The problem at this site on tRNA (adenine(22)-N(1))-methyltransferase from Eubacteriales is one of mixed chemistry. Aromatic and aliphatic side chains lie beside loops rich in polar groups, and a binder has to cover the former while finding partners for the latter. Ours is a 65-residue minibinder that approaches with two helices.

The target sequence: MNGASDFSLDNRLALCADFVRDGAKVADIGTDHAYLPVWLCRIGRCDTAIAADINPLPLERGIETINNSGLNNRIEARLSNGLEKISGDEADDIVIAGMGGELISQIIENWEFSKDRSKHFILQPMTKSEELMRWLFANGFSVIKRDCCTAANKCYTVILAEYSGEVRTVSESDLYLYGLDPKNNPMHRRFIEGCVRRLLKQAKGNPVCAETARILEESFK

The starting binder: MKMKDLSGWSKEQLEKELAKVQAQFSRMFKRFMNLESDDSDEEHVQKNKQYNKYIDLIEEALEEA

A model of the two together, with the target as the first chain:
């Protein structure tokens, strides 16, 4: 008996699923076991999906999940380095979860169809969410909504972005705060408290980190 | 699934409960994914949320224990 199971849709993936538009063609980048695309199709959110991974072994596990769910005709497993093997008409909503914020930015930047106003990007950075936010605003993407969750006693953020053509420079504090309400939402507060701890460790000799941490602390008081 | 009051539980008790609940969650999820569950999709979504909530509570208690 496996007391710790890897067969589940944890809060992190469930929040990503909540952001997917009803009826969308979804591509799940770095799908691992394909739990998210199978879930989306099983609950009727999506008719079809692409489960993509750069690594053959995780993709083989995803194929097994797809086969066992009876969804072989609706979900295609695809070996792909990010979005490289995904054409624009195959996906309306793109999920990129479980990766560092800089890698997520690179995957979006490298895709020739990313600057399409009909596309939704559902992004869950494991690290450097502020650098992902900086990249999005600098490259004409708008953040439509954002939320946070806990999984395995760590707090994560999920960002919904779309191309709007509007390039923005935002404050250092807004790279963390934009789309969140830590004063009134305990989960957003927990996420921002984590950001403050990281910024304070970086603050010696870096007045921008120190000032940013101070502003973030005021945001949940 | 039934969330228990974790007040006063030892680290060992919490670890055992976490392992038990994770196994239950995995079996429930696998049955749903394999088309072996009688639950409606809506019922399954709610059960999934309940399991994740309880696991969060147990993990929080473990951090404090």
């Amino acid at each position: 008996m496996n007391g710790a199971s890897d067969f589940s849709l944890d809060n992190r993936l469930a929040l990503c699923a909540d952001f997917v538009r009803d009826g969308a063609k979804v591509a799940d980048i770095g799908t691992d076991h394909a739990y998210l695309p199978v879930w989306l199709c099983r609950i009727g959110r999506c008719d079809t999906a692409i489960a993509a991974d750069i690594n053959p072994l995780p993709l083989e596990r995803g194929i097994e999940t797809i086969n066992n769910s009876g969804l072989n005709n609706r979900i295609e497993a695809r070996l792909s380095n990010g979005l490289e093997k995904i054409s624009g008409d195959e996906a309306d909503d793109i999920v990129i979860a479980g990766m560092g914020g800089e890698l997520i930015s690179q995957i979006i930047e490298n895709w020739e169809f990313s600057k399409d106003r009909s596309k939704h990007f559902i992004l869950q950075p494991m690290t450097k969410s502020e650098e992902l936010m900086r990249w999005l605003f600098a490259n004409g993407f708008s953040v439509i909504k954002r939320d946070c969750c806990t999984a395995a006693n760590k707090c994560y953020t999920v960002i919904l972005a779309e191309y709007s053509g509007e390039v923005r420079t935002v404050s250092e504090s807004d790279l963390y705060l934009y789309g969140l309400d830590p004063k009134n939402n305990p989960m957003h507060r927990r996420f921002i408290e984590g950001c403050v701890r990281r910024l304070l460790k970086q603050a010696k000799g870096n007045p921008v980190c120190a000032e940013t941490a101070r502003i973030l602390e005021e945001s949940f008081k | 699934m039934k969330m228990k009051d974790l007040s006063g539980w030892s680290k060992e008790q919490l670890e055992k409960e976490l392992a038990k609940v994770q196994a239950q969650f995995s079996r429930m999820f696998k049955r749903f994914m394999n088309l072996e569950s009688d639950d409606s999709d809506e019922e399954h979504v709610q059960k999934n949320k309940q399991y994740n909530k309880y696991i969060d509570l147990i993990e929080e208690a473990l951090e404090e224990a």

All structures and binding outcomes here come from a prediction model, not from measurement. Replacements are always in the binder, and each candidate is built on and compared with the running best.

We begin with Asn48→Val in the second helix, where the asparagine hydrogen-bonds to the backbone of the target's Leu9 and rests against its Trp39. The variant shows far poorer predicted binding, and no reliable pose emerges. Valine cannot make that hydrogen bond, which probably matters.

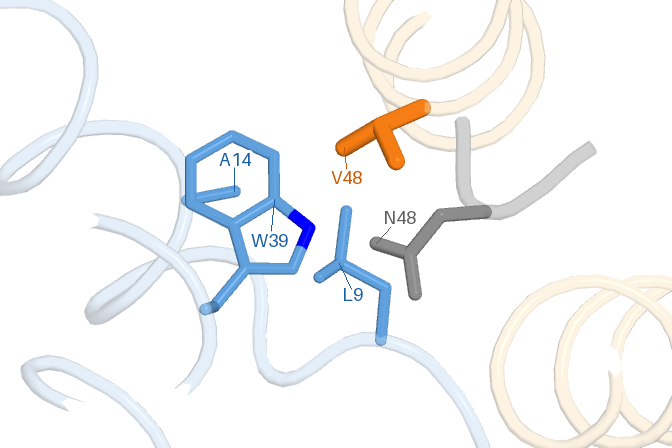
Asn48→Val near the target's Leu9, Ala14 and Trp39, with the old side chain gray, the new one orange and target residues blue. Each close-up shows one of several predicted models, with close polar atoms joined by dashes; some don't hold up in repeat predictions, and the text doesn't count them.

Met33, in the first helix, lies against the target's Val38. Met33→Asp renders the binder far less potent in the model, which cannot place it with confidence. Burying a carboxylate against a nonpolar surface is the likely cost.

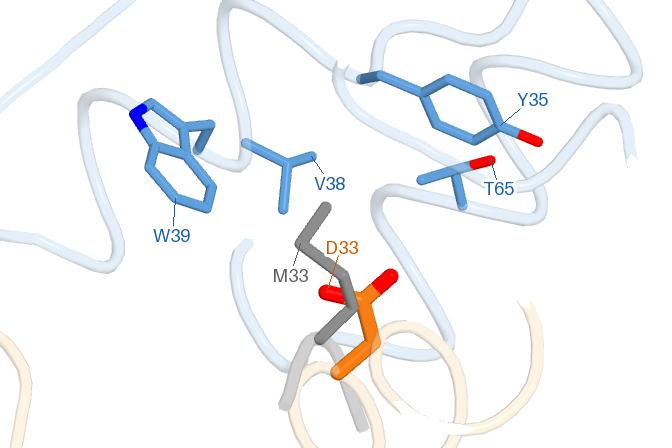
Met33→Asp laid onto the earlier pose, with the target's Tyr35, Val38, Trp39 and Thr65.

Met33→Leu changes the same neighbor of Val38. It appears to improve predicted binding and becomes the running best. Leucine keeps Val38 and adds the target's Tyr35 and Thr65, with a backbone hydrogen bond to Ser69. A branched hydrocarbon seems to fill this space more fully.

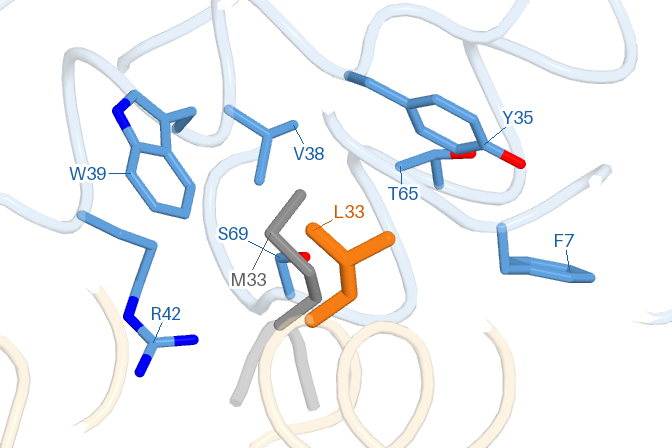
Met33→Leu among the target's Tyr35, Val38, Thr65 and Ser69.

Phe29→Ala removes a first-helix ring nestled among the target's Phe7, Ser8, Leu9, Tyr35 and Trp39. Here the prediction is much weaker binding, without a trustworthy pose. A methyl group presumably leaves that pocket empty.

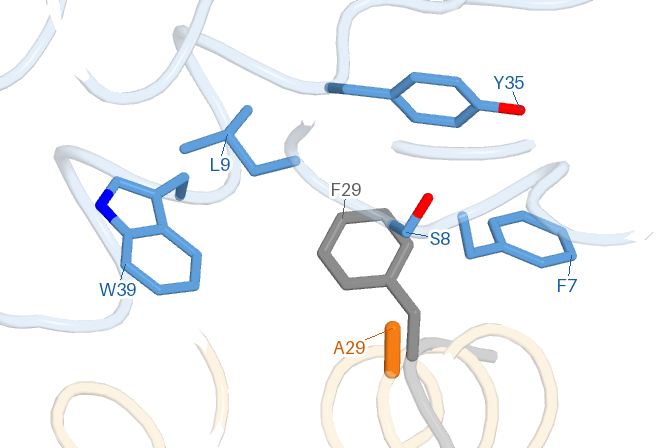
Phe29→Ala with the target's Phe7, Ser8, Leu9, Tyr35 and Trp39.

Next comes Phe25→Tyr + Glu60→Asp. Phe25, in the first helix, touches the target's Ser8, while Glu60, in the second, only grazes its Asn153. The variant shows far better predicted binding, and both replacements carry forward. Tyr25 keeps Ser8 and hydrogen-bonds to the Leu9 backbone, and Asp60 forms a salt bridge with the target's Arg190. The binder's Ser26 also gains a hydrogen bond to the target's Asp6 backbone. This candidate alone cannot divide the credit.

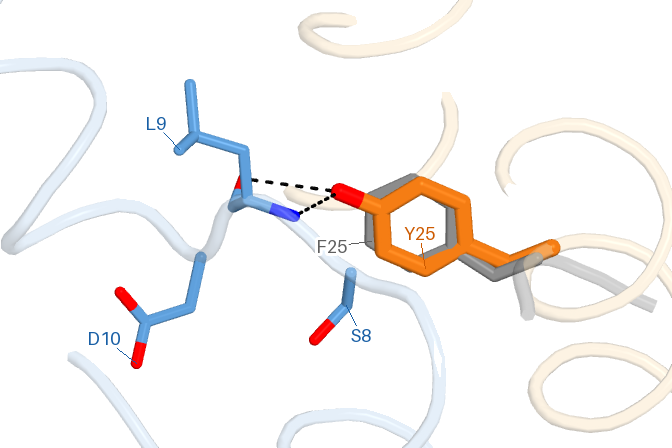
Phe25→Tyr beside the target's Ser8, Leu9 and Asp10.

His44, in the second helix, now only brushes the target's Trp39. His44→Ala renders the binder more potent by prediction, giving a new running best. Alanine sits against the indole, and the binder's Leu33 gains Trp39, loses Thr65 and shifts its backbone hydrogen bond from Ser69 to Arg42. Less bulk may let the helices settle around the tryptophan.

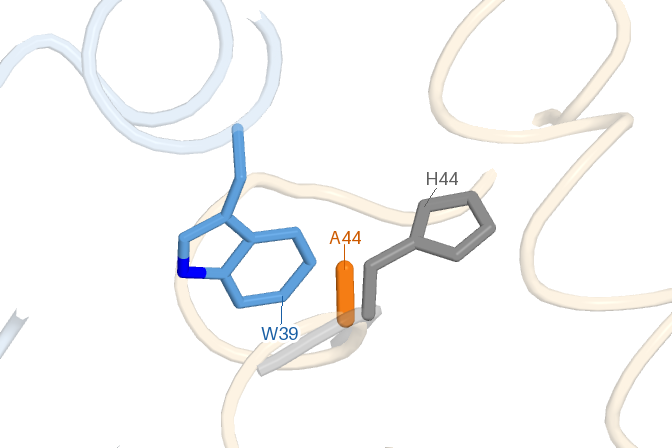
His44→Ala beside the target's Trp39.

Asn34→Phe replaces a first-helix residue that touches the target's Asn68. It appears to impair binding in the model. The ring retains Asn68 and reaches the target's Phe7 and Ser69, so the contacts do not explain the loss.

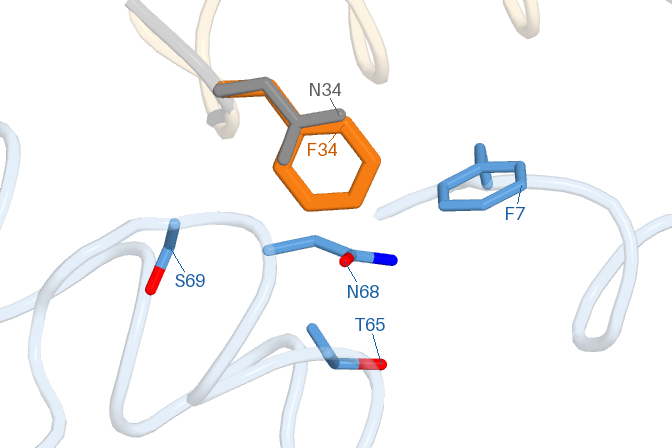
Asn34→Phe with the target's Phe7, Thr65, Asn68 and Ser69.

Asn34→Phe + Leu35→Gly changes that Asn68 contact together with the adjacent loop leucine, which leans on the target's Arg42. Predicted binding comes out about the same, and the running best stands. Phe34 now also reaches the target's Thr65, while Gly35 hardly meets Arg42. A more flexible loop may help accommodate the ring.

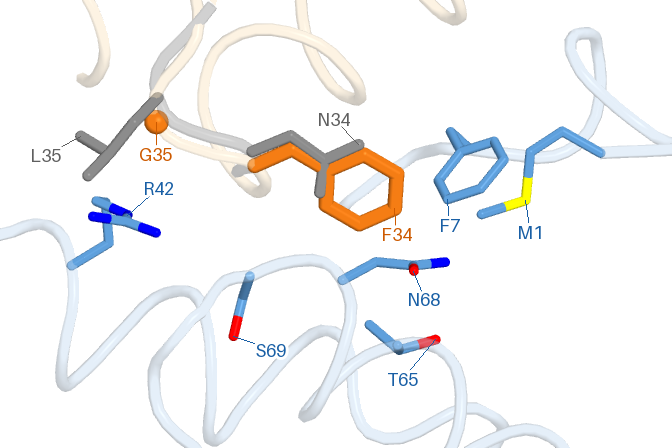
Asn34→Phe + Leu35→Gly with the target's Phe7, Arg42, Thr65, Asn68 and Ser69.

Tyr25→Met exchanges the side chain that touches the target's Ser8 and hydrogen-bonds to its Leu9 backbone. The variant shows poorer computed binding. Methionine only skims that loop, and the binder's Glu59 and Asp60 lose their hydrogen bonds to Asn153. The phenol probably helps through both its packing and its hydroxyl.

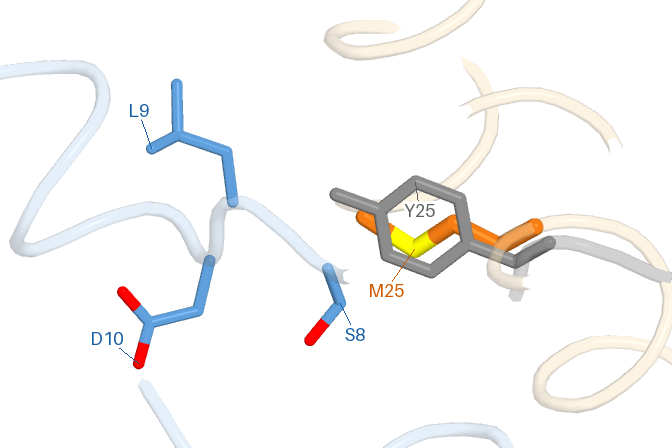
Tyr25→Met beside the target's Ser8, Leu9 and Asp10.

Asp56, in the second helix, hydrogen-bonds to the target's Asn11 and Thr150. Asp56→Glu leaves the binder about as potent in the prediction and is not kept. Glutamate retains both partners, suggesting there is room for an extra methylene.

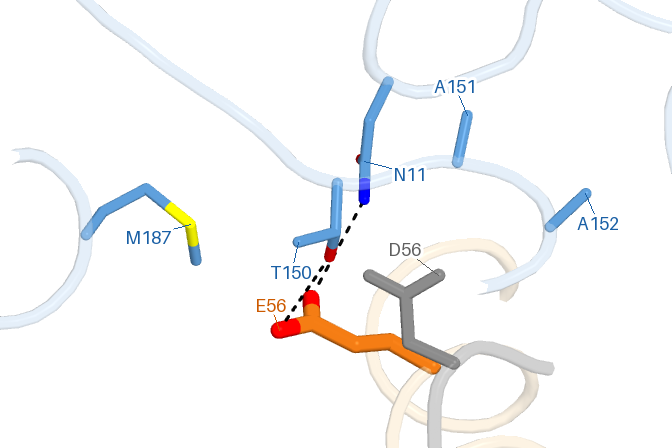
Asp56→Glu with the target's Asn11, Thr150 and Ala152.

Phe32→Lys alters a first-helix ring lying across the target's Trp39, Arg42 and Ile43. It appears to impair predicted binding severely, leaving no dependable pose. Lysine lacks the flat packing face and would bring a positive charge near Arg42, and either could be responsible.

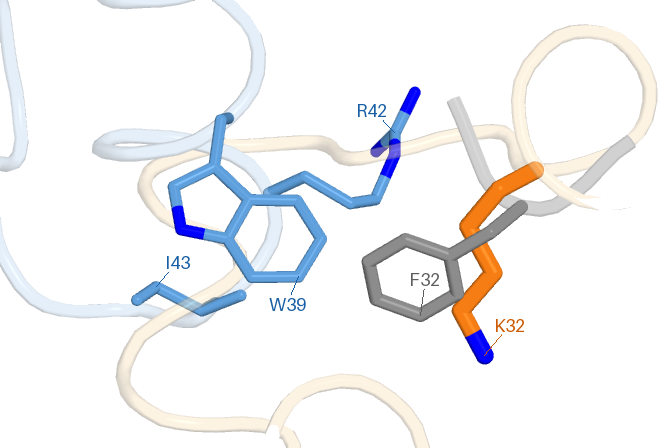
Phe32→Lys laid onto the earlier pose, with the target's Trp39, Arg42 and Ile43.

Phe29→Tyr adds a hydroxyl to the ring enclosed by the target's Phe7-to-Leu9 loop, Tyr35 and Trp39. The model's verdict is far worse binding, with the placement uncertain. Taken with the alanine result, this suggests a pocket that needs filling but cannot accept an extra polar group.

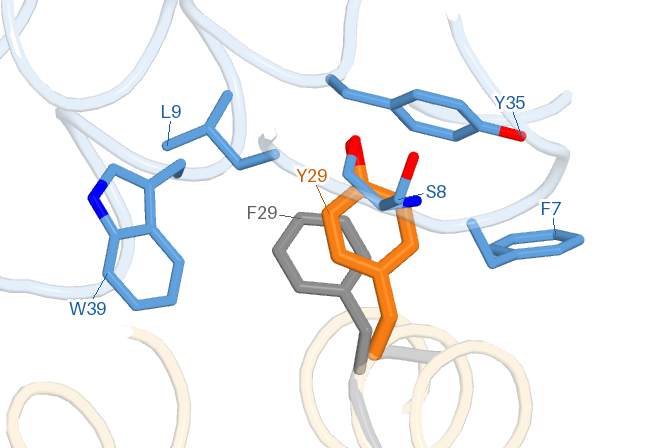
Phe29→Tyr laid onto the earlier pose, with the target's Phe7, Leu9, Tyr35 and Trp39.

Phe32→Leu revisits the ring covering the target's Trp39, Arg42 and Ile43. The variant shows far poorer predicted binding. Leucine loses that packing and makes only a backbone hydrogen bond to Arg42. Since both an uncharged and a charged replacement fare badly, the ring's breadth is probably what counts.

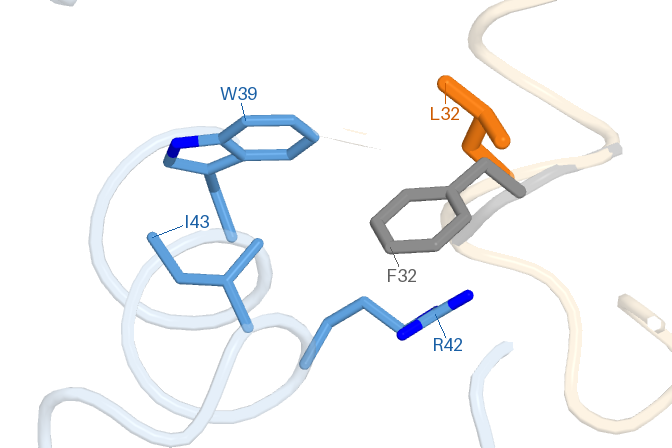
Phe32→Leu with the target's Trp39, Arg42 and Ile43.

Asp60 hydrogen-bonds to the target's Asn153 and pairs with its Arg190. Asp60→Glu, restoring the original residue, renders the binder neither more nor less potent in the model, so aspartate stays. Glutamate keeps the salt bridge and makes a backbone hydrogen bond with Asn153. This points to Tyr25 as the likelier source of the earlier joint gain.

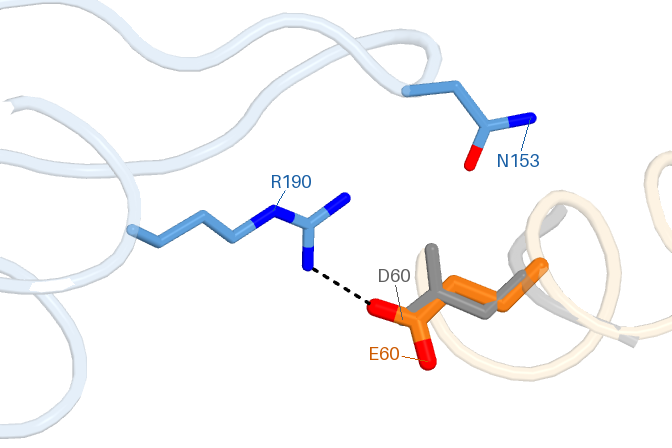
Asp60→Glu with the target's Asn153 and Arg190.

Asn52→Gln lengthens a second-helix amide that hydrogen-bonds to the target's Leu9 backbone and touches its Asp10 and Asn11. It appears to impair computed binding greatly. Glutamine keeps those contacts, but the binder's Asn48 loses its bond to Leu9, and Glu59 and Asp60 lose theirs to Asn153. The extra length may nudge the helix out of position.

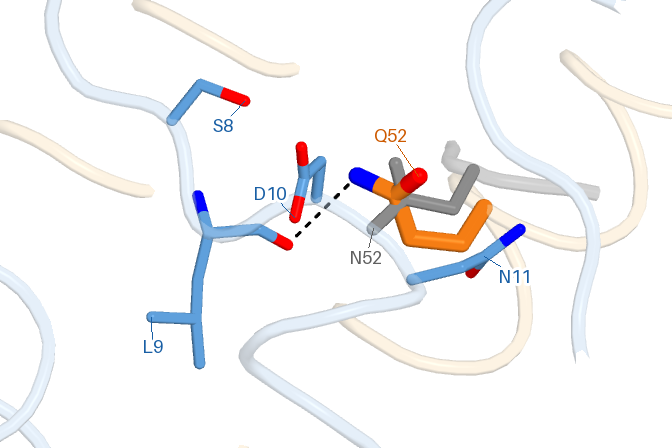
Asn52→Gln with the target's Ser8, Leu9, Asp10 and Asn11.

Ala44→Phe puts a ring where a methyl group meets the target's Trp39. This one is predicted to bind much worse, and no convincing pose is found. Crowding is the likely reason, consistent with alanine also outperforming histidine.

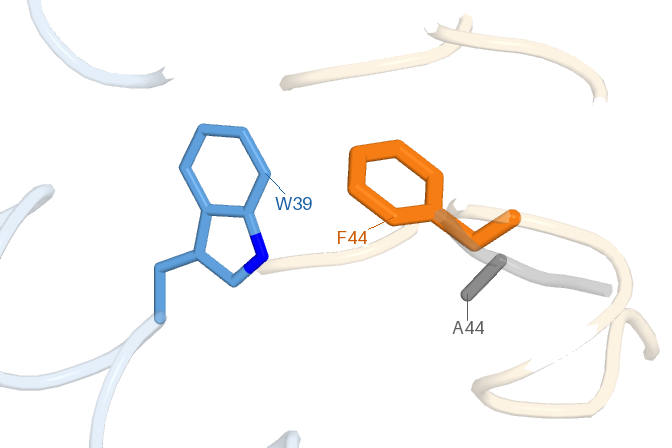
Ala44→Phe beside the target's Trp39.

Leu35→Gly, on its own, removes the loop side chain resting on the target's Arg42. The variant shows essentially unchanged predicted binding and is not adopted. Glycine makes only slight contact with the arginine, so the leucine's packing seems dispensable.

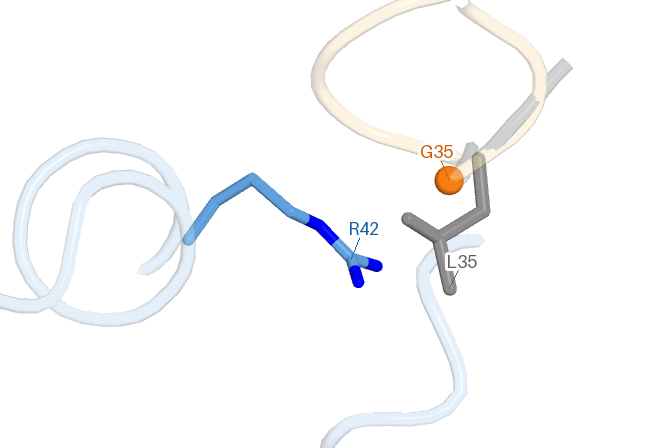
Leu35→Gly beside the target's Arg42.

The best design overall is therefore Phe25→Tyr + Met33→Leu + His44→Ala + Glu60→Asp. It is predicted to bind far better than the start, with a confidently modelled interface.

Its sequence: MKMKDLSGWSKEQLEKELAKVQAQYSRMFKRFLNLESDDSDEEAVQKNKQYNKYIDLIEDALEEA

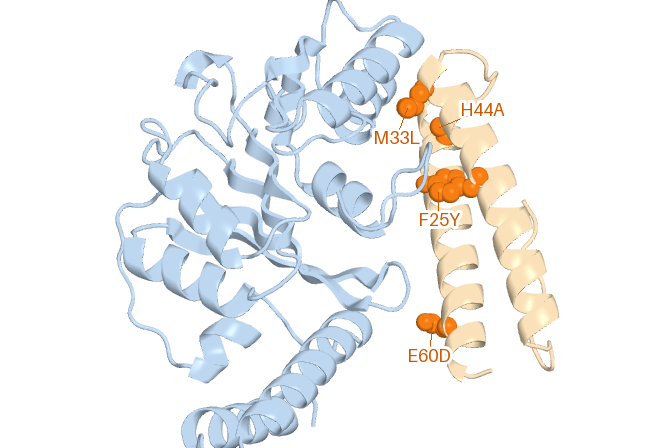
The final complex, with the target pale blue, the binder pale orange and side chains that differ from the start as orange spheres.

The predictions favor a close nonpolar fit around the target's Trp39: phenylalanine at binder positions 29 and 32, leucine at 33, and a small residue such as alanine at 44. Along the target's Leu9 backbone they favor well-placed hydrogen bonds from the binder's Tyr25, Asn48 and Asn52. Toward the target's Asn11, Thr150, Asn153 and Arg190, either aspartate or glutamate serves at binder positions 56 and 60, and loop position 35 tolerates glycine.

They disfavor charge at binder positions 32 and 33, loss of the ring at 25, 29 or 32, a hydroxyl on the ring at 29, and bulk at 44. Valine at 48, a longer amide at 52 and phenylalanine introduced alone at 34 are also predicted to weaken binding.